An arginine projected from a strand in the middle of the site, with an isoleucine on a helix to one side and strands bearing a glutamine, a phenylalanine and an aspartate to the other. This surface belonged to immunoglobulin superfamily containing leucine-rich repeat protein-like isoform X2 from Argiope bruennichi, and the binder was a 121-residue nanobody. All structures and outcomes here came from computed predictions, and none was measured.

Target sequence, possibly a single domain of the protein: MFPTPANIQILDFSWNKISVLPDDIFNNMPTLTDVFLEGNRLKTFPARTWEKLIDNNLSQVTLADNPIVCDCGIKWYTKKRRSVRVTGKCAEPQNLRNYNLIQLTPGDFNYCPK

Starting nanobody: QVQLVESGGGSVQAGGSLRLSCAASGVVSGIEEMGWFRQAPGKQREFVAAIETSDGSTYYADSVKGRFTITRDNAKNTMYLQMDSLKPEDTAVYYCNALRTSYRRRTRNYWGQGTQVTVSS

Predicted starting complex, target first:
């Protein structure tokens, strides 16, 4: 744990076997610009982990080659301006398979509660 | 290292058309995707369109679907954005972006300098 802000710019977790991230994994990293997570086993992209980070001045987040399920849990992202270069594609459901996360729209999730 | 140079920006009246170009040079092998983002004064940059180099698949932001068309000339390593039915809200600096995957399978993104598009009423 870092009681003071850490001067970390790049986190590279690519090509591992990560299936879950702690909700607070990016806390106290005000200089963070790049997060590499391609080639893991992540199934979700939840707001509680990512929303504050996506709203900040990140350069990129790489989620390619993760089995992301594009269900109601990702609807929060469809409301963002997409200033961060986010990579990654939906593995599920079938109607969204191979869609890039950055191209998802609120309309893709009209079936979800607001 | 990848260098991206945009061209084709300018001023046009609403309803008009412009065609933007983005030429990639340097280490262009391994570019997996190219795209366009734009930034209006006082606003965050936003995604516009992208094209994958492997199969030519394209995707667009909702605000430009049906009006903008992204294409790529593989021989020239040049991407184009045809912008039709332009609206004043399309006024922005348009940035070319490229995603390149290196030998270590790390994806890096590269940005061009931007080209101004101004759409007047």
């Amino acid at each position: 744990m870092f009681p003071t802000p850490a001067n970390i710019q790049i986190l590279d977790f690519s090509w591992n076997k990560i299936s879950v991230l702690p909700d607070d994994i990016f806390n106290n990293m005000p200089t963070l610009t790049d997060v590499f997570l391609e080639g893991n086993r992540l199934k979700t992209f939840p707001a509680r982990t990512w929303e504050k980070l996506i709203d900040n001045n990140l350069s990129q987040v790489t989620l390619a080659d993760n089995p992301i399920v594009c269900d109601c849990g990702i609807k929060w992202y469809t409301k963002k301006r997409r200033s961060v270069r986010v990579t990654g594609k939906c593995a599920e459901p079938q109607n969204l398979r191979n869609y890039n996360l950055i191209q998802l729209t609120p309309g893709d999730f009209n079936y979800c509660p607001k | 290292q990848v260098q991206l140079v945009e061209s084709g920006g300018g001023s046009v009246q609403a309803g008009g058309s412009l065609r933007l170009s983005c030429a990639a040079s340097g280490v262009v092998s391994g570019i997996e995707e190219m795209g366009w983002f734009r930034q209006a004064p006082g606003k965050q940059r936003e995604f516009v369109a992208a094209i994958e180099t492997s199969d030519g698949s394209t995707y667009y932001a909702d605000s430009v679907k049906g009006r903008f068309t992204i294409t790529r000339d593989n021989a020239k390593n040049t991407m184009y954005l045809q912008m039709d039915s332009l609206k004043p809200e399309d006024t922005a600096v348009y940035y070319c972006n490229a995603l390149r995957t290196s030998y270590r399978r790390r994806t890096r993104n590269y940005w061009g300098q931007g080209t101004q598009v101004t759409v007047s009423s």

Residues were numbered sequentially along each chain, without an antibody scheme. In the starting model, binder Glu33, Phe37, Asn97, Leu99 and Asn109 surrounded that arginine, target Arg85. The framework and CDR2 covered target Ile102, while CDR3 reached toward target Asp12, Trp15 and Glu38. A script chose the mutations, and each mutant was built from and compared with the working design, the best one up to that point.

Y59H/R106F/T107I was predicted to be highly detrimental to binding relative to the starting design. Binder Tyr59 had rested against target Asn100, Ile102 and Gln103, binder Arg106 had formed a salt bridge with target Asp12, and the backbone of binder Thr107 had hydrogen-bonded to target Glu38. The mutant could not be placed reliably on the target. Lost aromatic packing or lost charge pairing may have been responsible, but the mutations could not be separated.

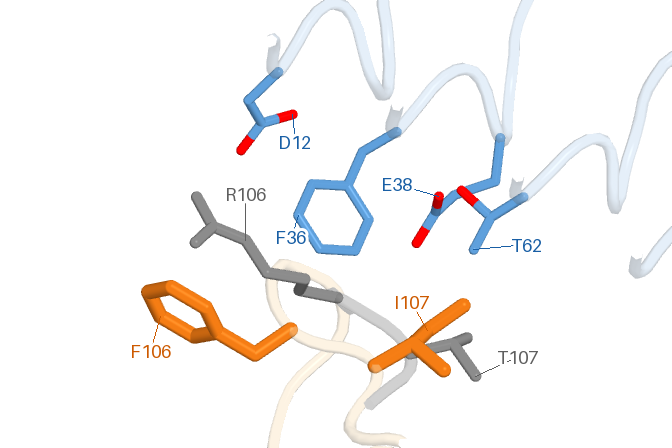
T107I and R106F overlaid on the earlier pose near target Asp12, Phe36, Glu38 and Thr62, with old side chains gray, new ones orange and target residues blue. Each close-up shows one of several predicted models, with close polar atoms joined by dashes; some don't hold up in repeat predictions, and the text doesn't count them.

The T107F/N109A mutant showed improved predicted binding and became the working design. In CDR3, Phe107 kept the backbone bond to target Glu38 and added packing against target Glu38, Thr62 and Ala64. Binder Ala109 gave up the asparagine's hydrogen bond to target Ser59, stayed against target Gln60 and Arg85, and bonded to Gln60 through its backbone. Binder Arg108 also gained a salt bridge with target Asp12. The loop may have seated more closely, though neither mutation could be credited alone.

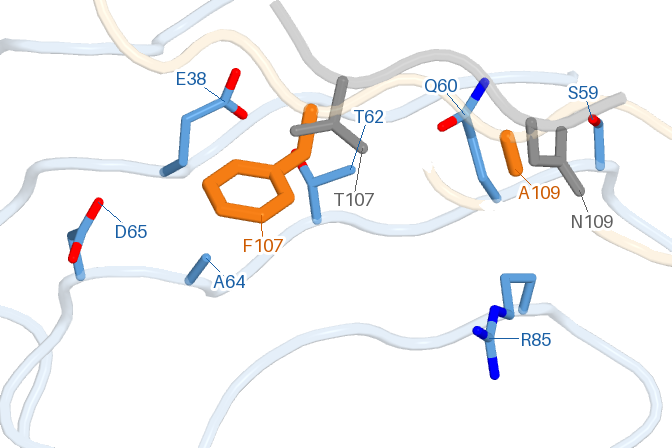
T107F and N109A with target Glu38, Ser59, Gln60, Thr62, Ala64 and Arg85.

For R100A/S102R, the predicted direction of binding was downward. Neither CDR3 position touched the target consistently, before or after. The losses lay in the framework, where binder Phe37 left target Ile102 and binder Arg45 lost its hydrogen bonds to the backbone of target Leu58 and Ser83. Although binder Glu33 gained packing against target Arg85, moving a charge along the loop may have shifted the whole nanobody unfavorably.

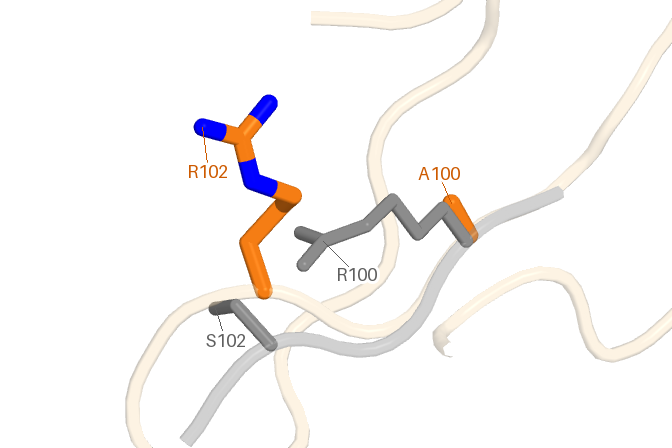
R100A and S102R, with the old binder overlaid on the new pose and no target residue near enough to draw.

F107E appeared to improve modelled binding greatly and was carried forward. Binder Glu107 retained the backbone bond to target Glu38 and the packing against target Thr62 and Ala64. It also reached target Thr87, hydrogen-bonding to that residue and to the backbone of Ala64. Because this was a lone mutation, the gain belonged to it. The patch probably rewarded a side chain able to accept hydrogen bonds, as a phenyl ring could hardly do, enough to outweigh the nearby negative charge of target Glu38.

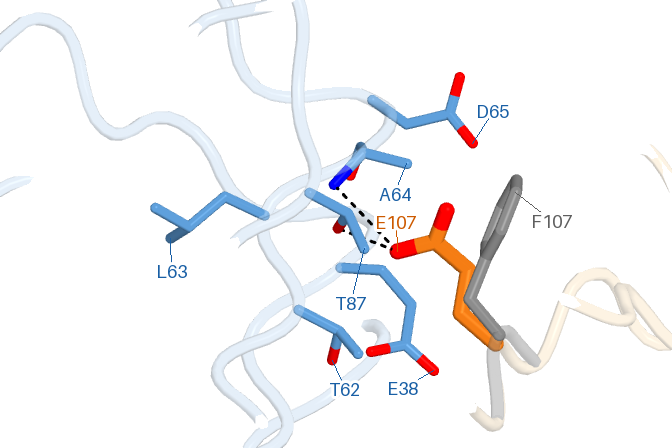
F107E with target Glu38, Thr62, Ala64 and Thr87.

For the binder carrying V28T/E107I/R108P, predicted association was strongly disfavored relative to the working design. Position 28 in CDR1 made no lasting contact in either form. Binder Ile107 lost the glutamate's hydrogen bonds and only grazed target Phe36 and Gln60. Binder Arg108 had paired with target Asp12 and Glu38 and leaned on target Phe36, whereas proline merely brushed the surface. Removing the polar anchors of neighboring CDR3 residues together was a plausible cause.

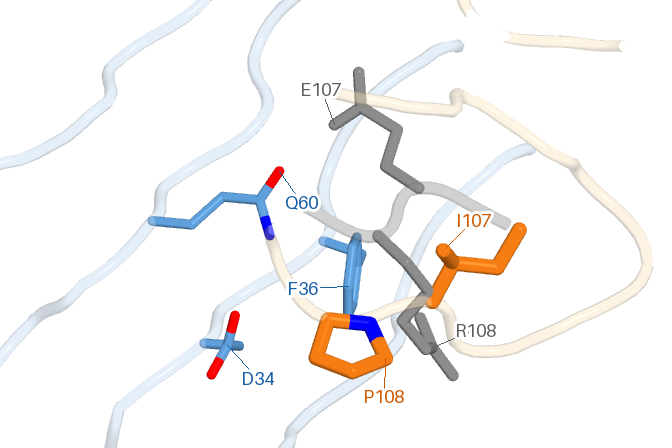
E107I and R108P near target Asp34, Phe36 and Gln60, with the old binder overlaid on the new pose.

Due to R100A, the computed interaction was severely undermined. Neither arginine nor alanine at this binder position made a persistent contact with the target, yet binder Glu107 lost its bond to the backbone of target Ala64, and binder Arg108 lost its salt bridges with target Asp12 and Glu38. Arg100 therefore seemed to support this arrangement of CDR3 indirectly, as a residue can by shaping the loop that presents its neighbors.

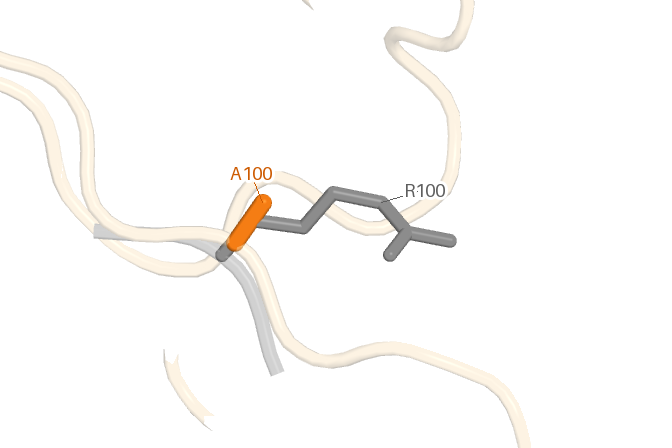
R100A, with no target residue close enough to be drawn.

E107I/R108Y was expected to be very detrimental to binding. Binder Ile107 still touched target Thr62 and made a backbone bond to target Gln60, but the glutamate's bonds to target Ala64 and Thr87 were gone. Binder Tyr108 preserved the packing against target Phe36 without the arginine's salt bridges. New packing elsewhere, including binder Leu99 against target Arg85, apparently did not make up for the missing polar interactions.

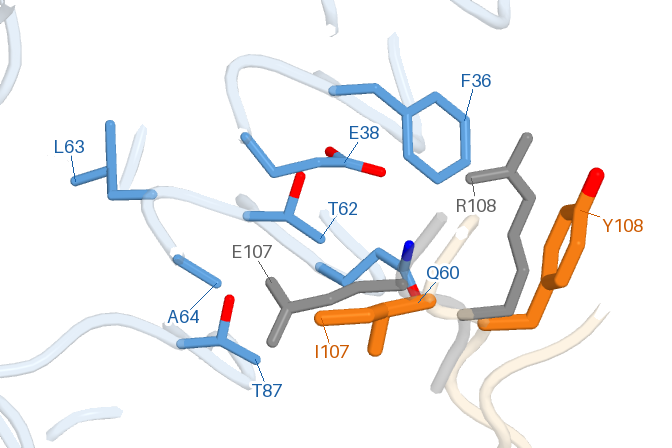
E107I and R108Y with target Phe36, Glu38, Gln60, Thr62, Ala64 and Thr87.

The T58A/R100A/R108P mutant showed improved binding in the prediction, and all three mutations entered the working design. Binder positions 58, in CDR2, and 100 had no stable target contact before or after. Binder Pro108 exchanged the arginine's salt bridges and Phe36 contact for nonpolar packing against target Ile10, and binder Phe37 moved from target Ile102 to Ser83 and Val84.

In this new arrangement, binder Arg106 lay against target Phe36 and paired with target Glu38, while binder Glu107 and Ala109 made backbone bonds to target Gln60 and Asp34, respectively. R100A had been harmful alone, and R108P had been part of a losing mutant. One reading was that a loop reshaped by proline, with Glu107 still present, no longer needed Arg100, although a contribution from T58A could not be excluded.

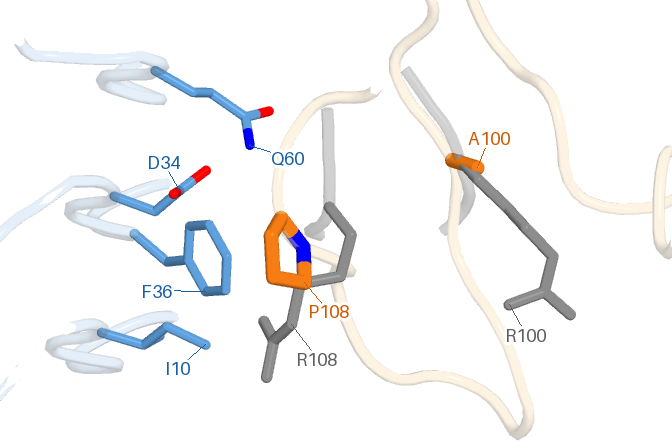
R108P and R100A, with the old binder overlaid on the new pose and target Ile10, Asp34, Phe36 and Gln60 drawn.

With G35A/Y59R, predicted binding went sharply downward. Gly35 in CDR1 had only skimmed target Arg85, and binder Tyr59 had covered target Asn100 and Ile102. No dependable pose emerged to show new contacts. A flexible, charged arginine was probably a poor substitute for a ring beside isoleucine, though the methyl group added at binder position 35 may also have mattered.

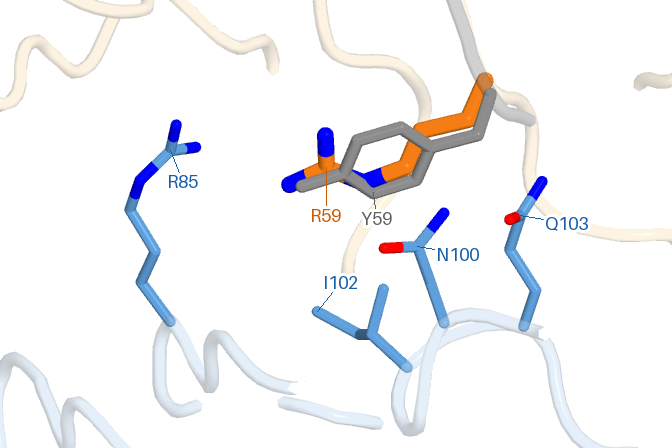
Y59R with target Arg85, Asn100, Ile102 and Gln103.

E107Q/A109Q appeared to impair modelled binding severely. At binder position 107 the charge disappeared and the backbone bond switched from target Gln60 to Glu38. Binder Gln109 hydrogen-bonded to target Gln60 and touched target Arg85, but lacked alanine's backbone bond to target Asp34. Framework contacts with target Leu58, Arg81 and Ser83 were lost as CDR3 regained contacts with target Asp12 and Trp15. The binder may have slid back toward its starting arrangement.

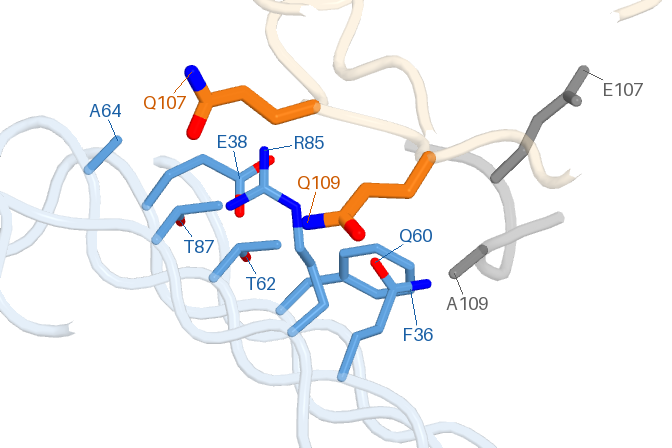
A109Q and E107Q with target Glu38, Gln60, Thr62, Arg85 and Thr87.

For the binder carrying E52I/R106Y, computed association was heavily disfavored. Glu52 in CDR2 had formed a salt bridge with target Lys89, and isoleucine found no regular partner there. Binder Tyr106 stayed against target Phe36 but offered target Glu38 a hydrogen bond in place of a salt bridge. Each mutation removed a charge that complemented the target, which probably explained the decline without showing which mattered more.

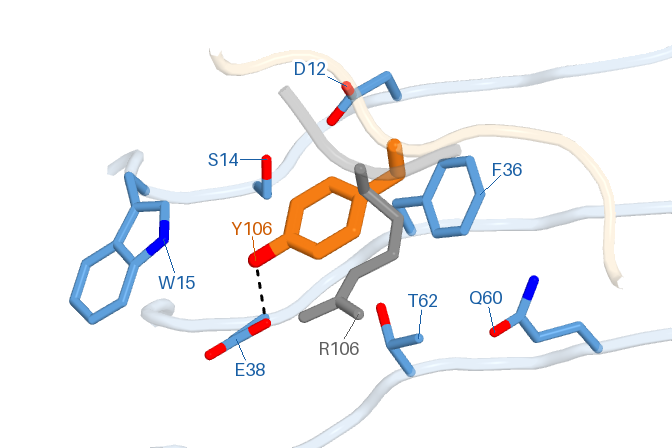
R106Y with target Asp12, Trp15, Phe36, Glu38 and Gln60.

Due to R106G/E107I, the predicted interaction was greatly undermined. Binder Gly106 had no side chain to lay across target Phe36 or pair with target Glu38, and it may also have loosened the loop. Binder Ile107 kept the backbone bond to target Gln60. The visible loss thus lay at position 106, although removing the glutamate could have carried its own cost.

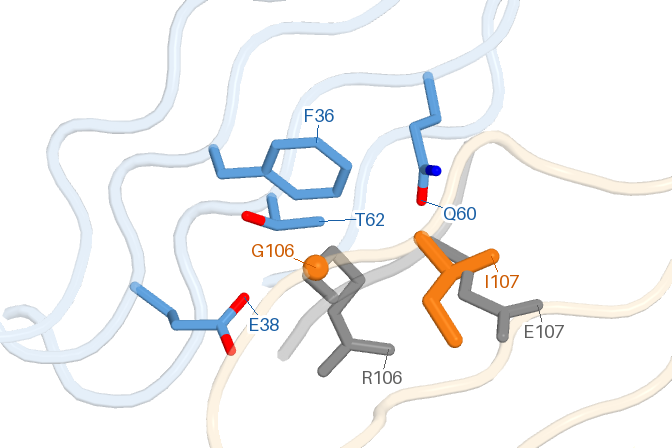
R106G and E107I with target Phe36, Glu38, Gln60 and Thr62.

A50L/N97T was predicted to be detrimental to binding relative to the working design. Ala50 in CDR2 had scarcely reached target Arg85, and the longer leucine met target Ile102. In CDR3, Thr97 retained the asparagine's hydrogen bond and packing with target Arg85. However, binder Leu99 moved off target Gln60 and Arg85 onto Thr87, so the added hydrophobic contact may have come at the expense of fit in the center.

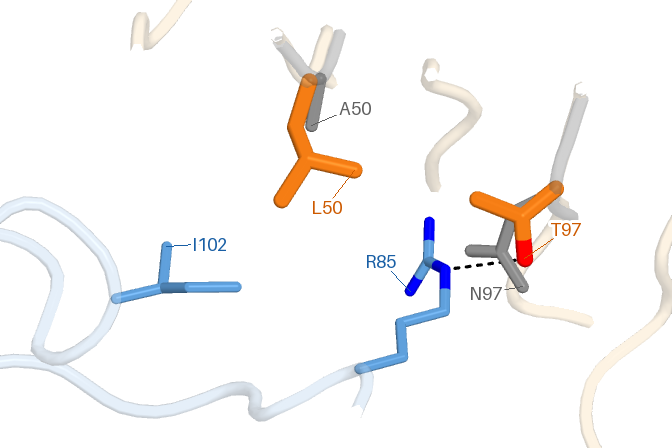
N97T and A50L with target Arg85 and Ile102.

The Y59V/E107R/P108Y mutant showed much reduced predicted binding. The original binder residues had supplied packing against target Asn100 and Ile102, a backbone bond to target Gln60 and packing against target Ile10, respectively. The mutant's placement was too uncertain to interpret. Shrinking the CDR2 side chain, reversing a CDR3 charge and releasing proline's backbone constraint were all possible causes.

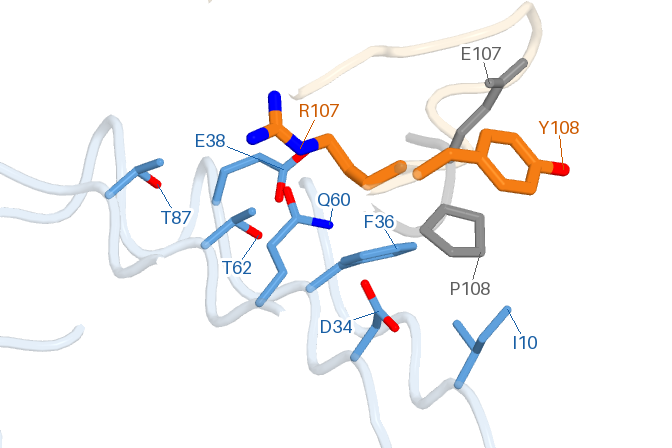
E107R and P108Y overlaid on the earlier pose near target Ile10, Asp34, Phe36, Glu38 and Gln60.

For E33L/Y59F, the direction of computed binding was steeply downward. Leu33 in CDR1 still touched target Arg85 but could not form the glutamate's salt bridge, and binder Leu99 lost contact with target Gln60. Binder Phe59 reproduced the tyrosine's packing against target Asn100 and Ile102. Suspicion fell mainly on E33L, since enclosing an arginine without a countercharge is generally costly.

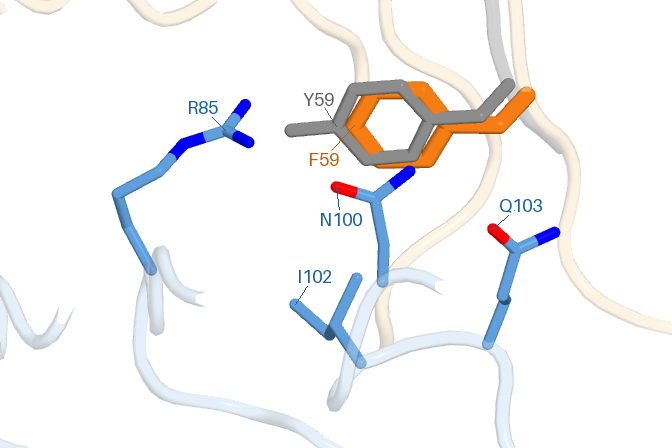
Y59F with target Arg85, Asn100, Ile102 and Gln103.

Y59N/A109R appeared to impair predicted binding greatly. No trustworthy complex was obtained, leaving only the old contacts as a guide. Asparagine lacked the ring that binder Tyr59 had set against target Asn100 and Ile102. At binder position 109, where alanine had fitted against target Asp34 and Gln60, arginine may have brought too much bulk and a positive charge too near target Arg85.

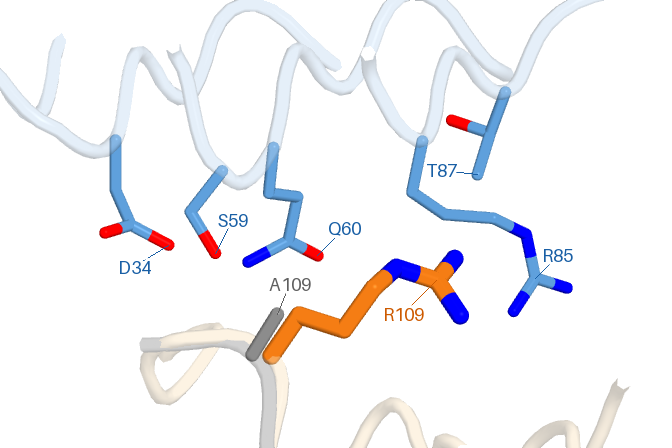
A109R overlaid on the earlier pose near target Asp34, Ser59, Gln60, Arg85 and Thr87.

For the binder carrying G35D/Y59F/N97L, predicted association was about on par with the working design, which was retained. Binder Asp35 turned glycine's glancing contact with target Arg85 into a salt bridge, while binder Leu97 kept the packing against that arginine but lost the hydrogen bond. Binder Phe59 covered target Asn100, Ile102 and Gln103, and binder Glu52 lost its salt bridge with target Lys89. Gains and losses may have cancelled, and the result suggested that phenylalanine was tolerable at position 59.

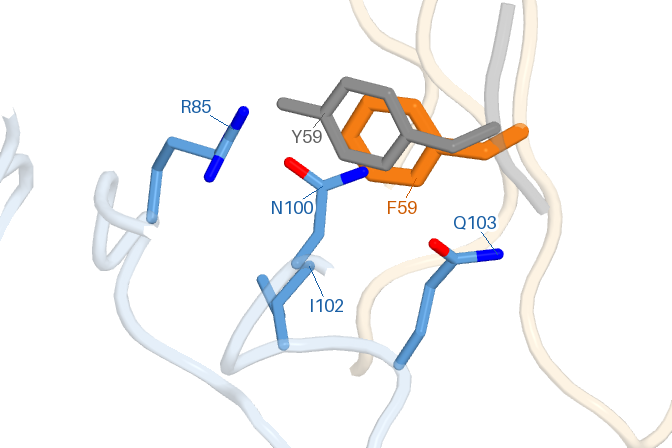
Y59F beside target Asn100, Ile102 and Gln103, with target Arg85 also drawn.

The best design overall carried T58A/R100A/T107E/R108P/N109A relative to the start. It was predicted to bind far better than the starting nanobody, and its interface was modelled with confidence.

Final sequence: QVQLVESGGGSVQAGGSLRLSCAASGVVSGIEEMGWFRQAPGKQREFVAAIETSDGSAYYADSVKGRFTITRDNAKNTMYLQMDSLKPEDTAVYYCNALATSYRRREPAYWGQGTQVTVSS

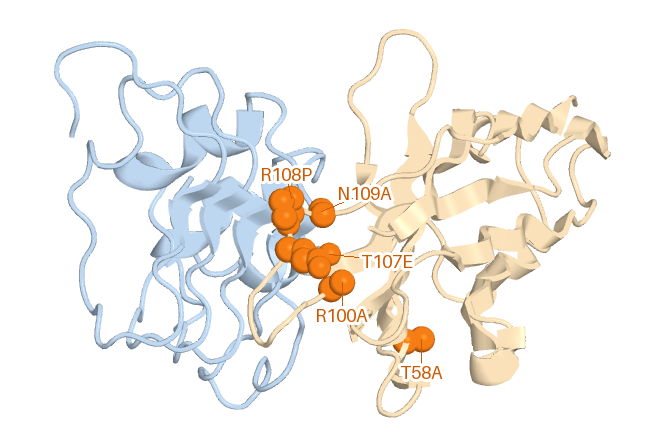
The whole final complex, with the target pale blue, the binder pale orange and side chains that differ from the start as orange spheres.

The predictions favored a binder that enclosed target Arg85 with an acidic residue at position 33, a hydrogen-bonding Asn97 and packing from Phe37 and Leu99. Binder framework residues 43 to 47 held the target loop from Arg81 to Ser83, though they were never mutated. Binder Glu52 complemented target Lys89, but one mutant lost that pair without a net penalty. Against target Ile102, the models favored tyrosine or possibly phenylalanine at binder position 59. Every mutant with histidine, arginine, valine or asparagine there lacked a reliable pose, although each carried other mutations too.

In CDR3, the predictions favored Arg106 against target Phe36 and Glu38, glutamate at 107, Pro108 against target Ile10, and a small residue at 109 whose backbone could approach the target's strands. Glu107 had the clearest support, from a lone mutation, even though its side-chain bonds did not persist in the final pose. Pro108 and Ala100 were favored only together, alongside Ala58 and Glu107. The changes to avoid, judging mostly from combined mutations, were removing the charges at binder positions 33, 106 and 107, enlarging position 109, and removing Arg100 while the loop still relied on the salt bridges of Arg108.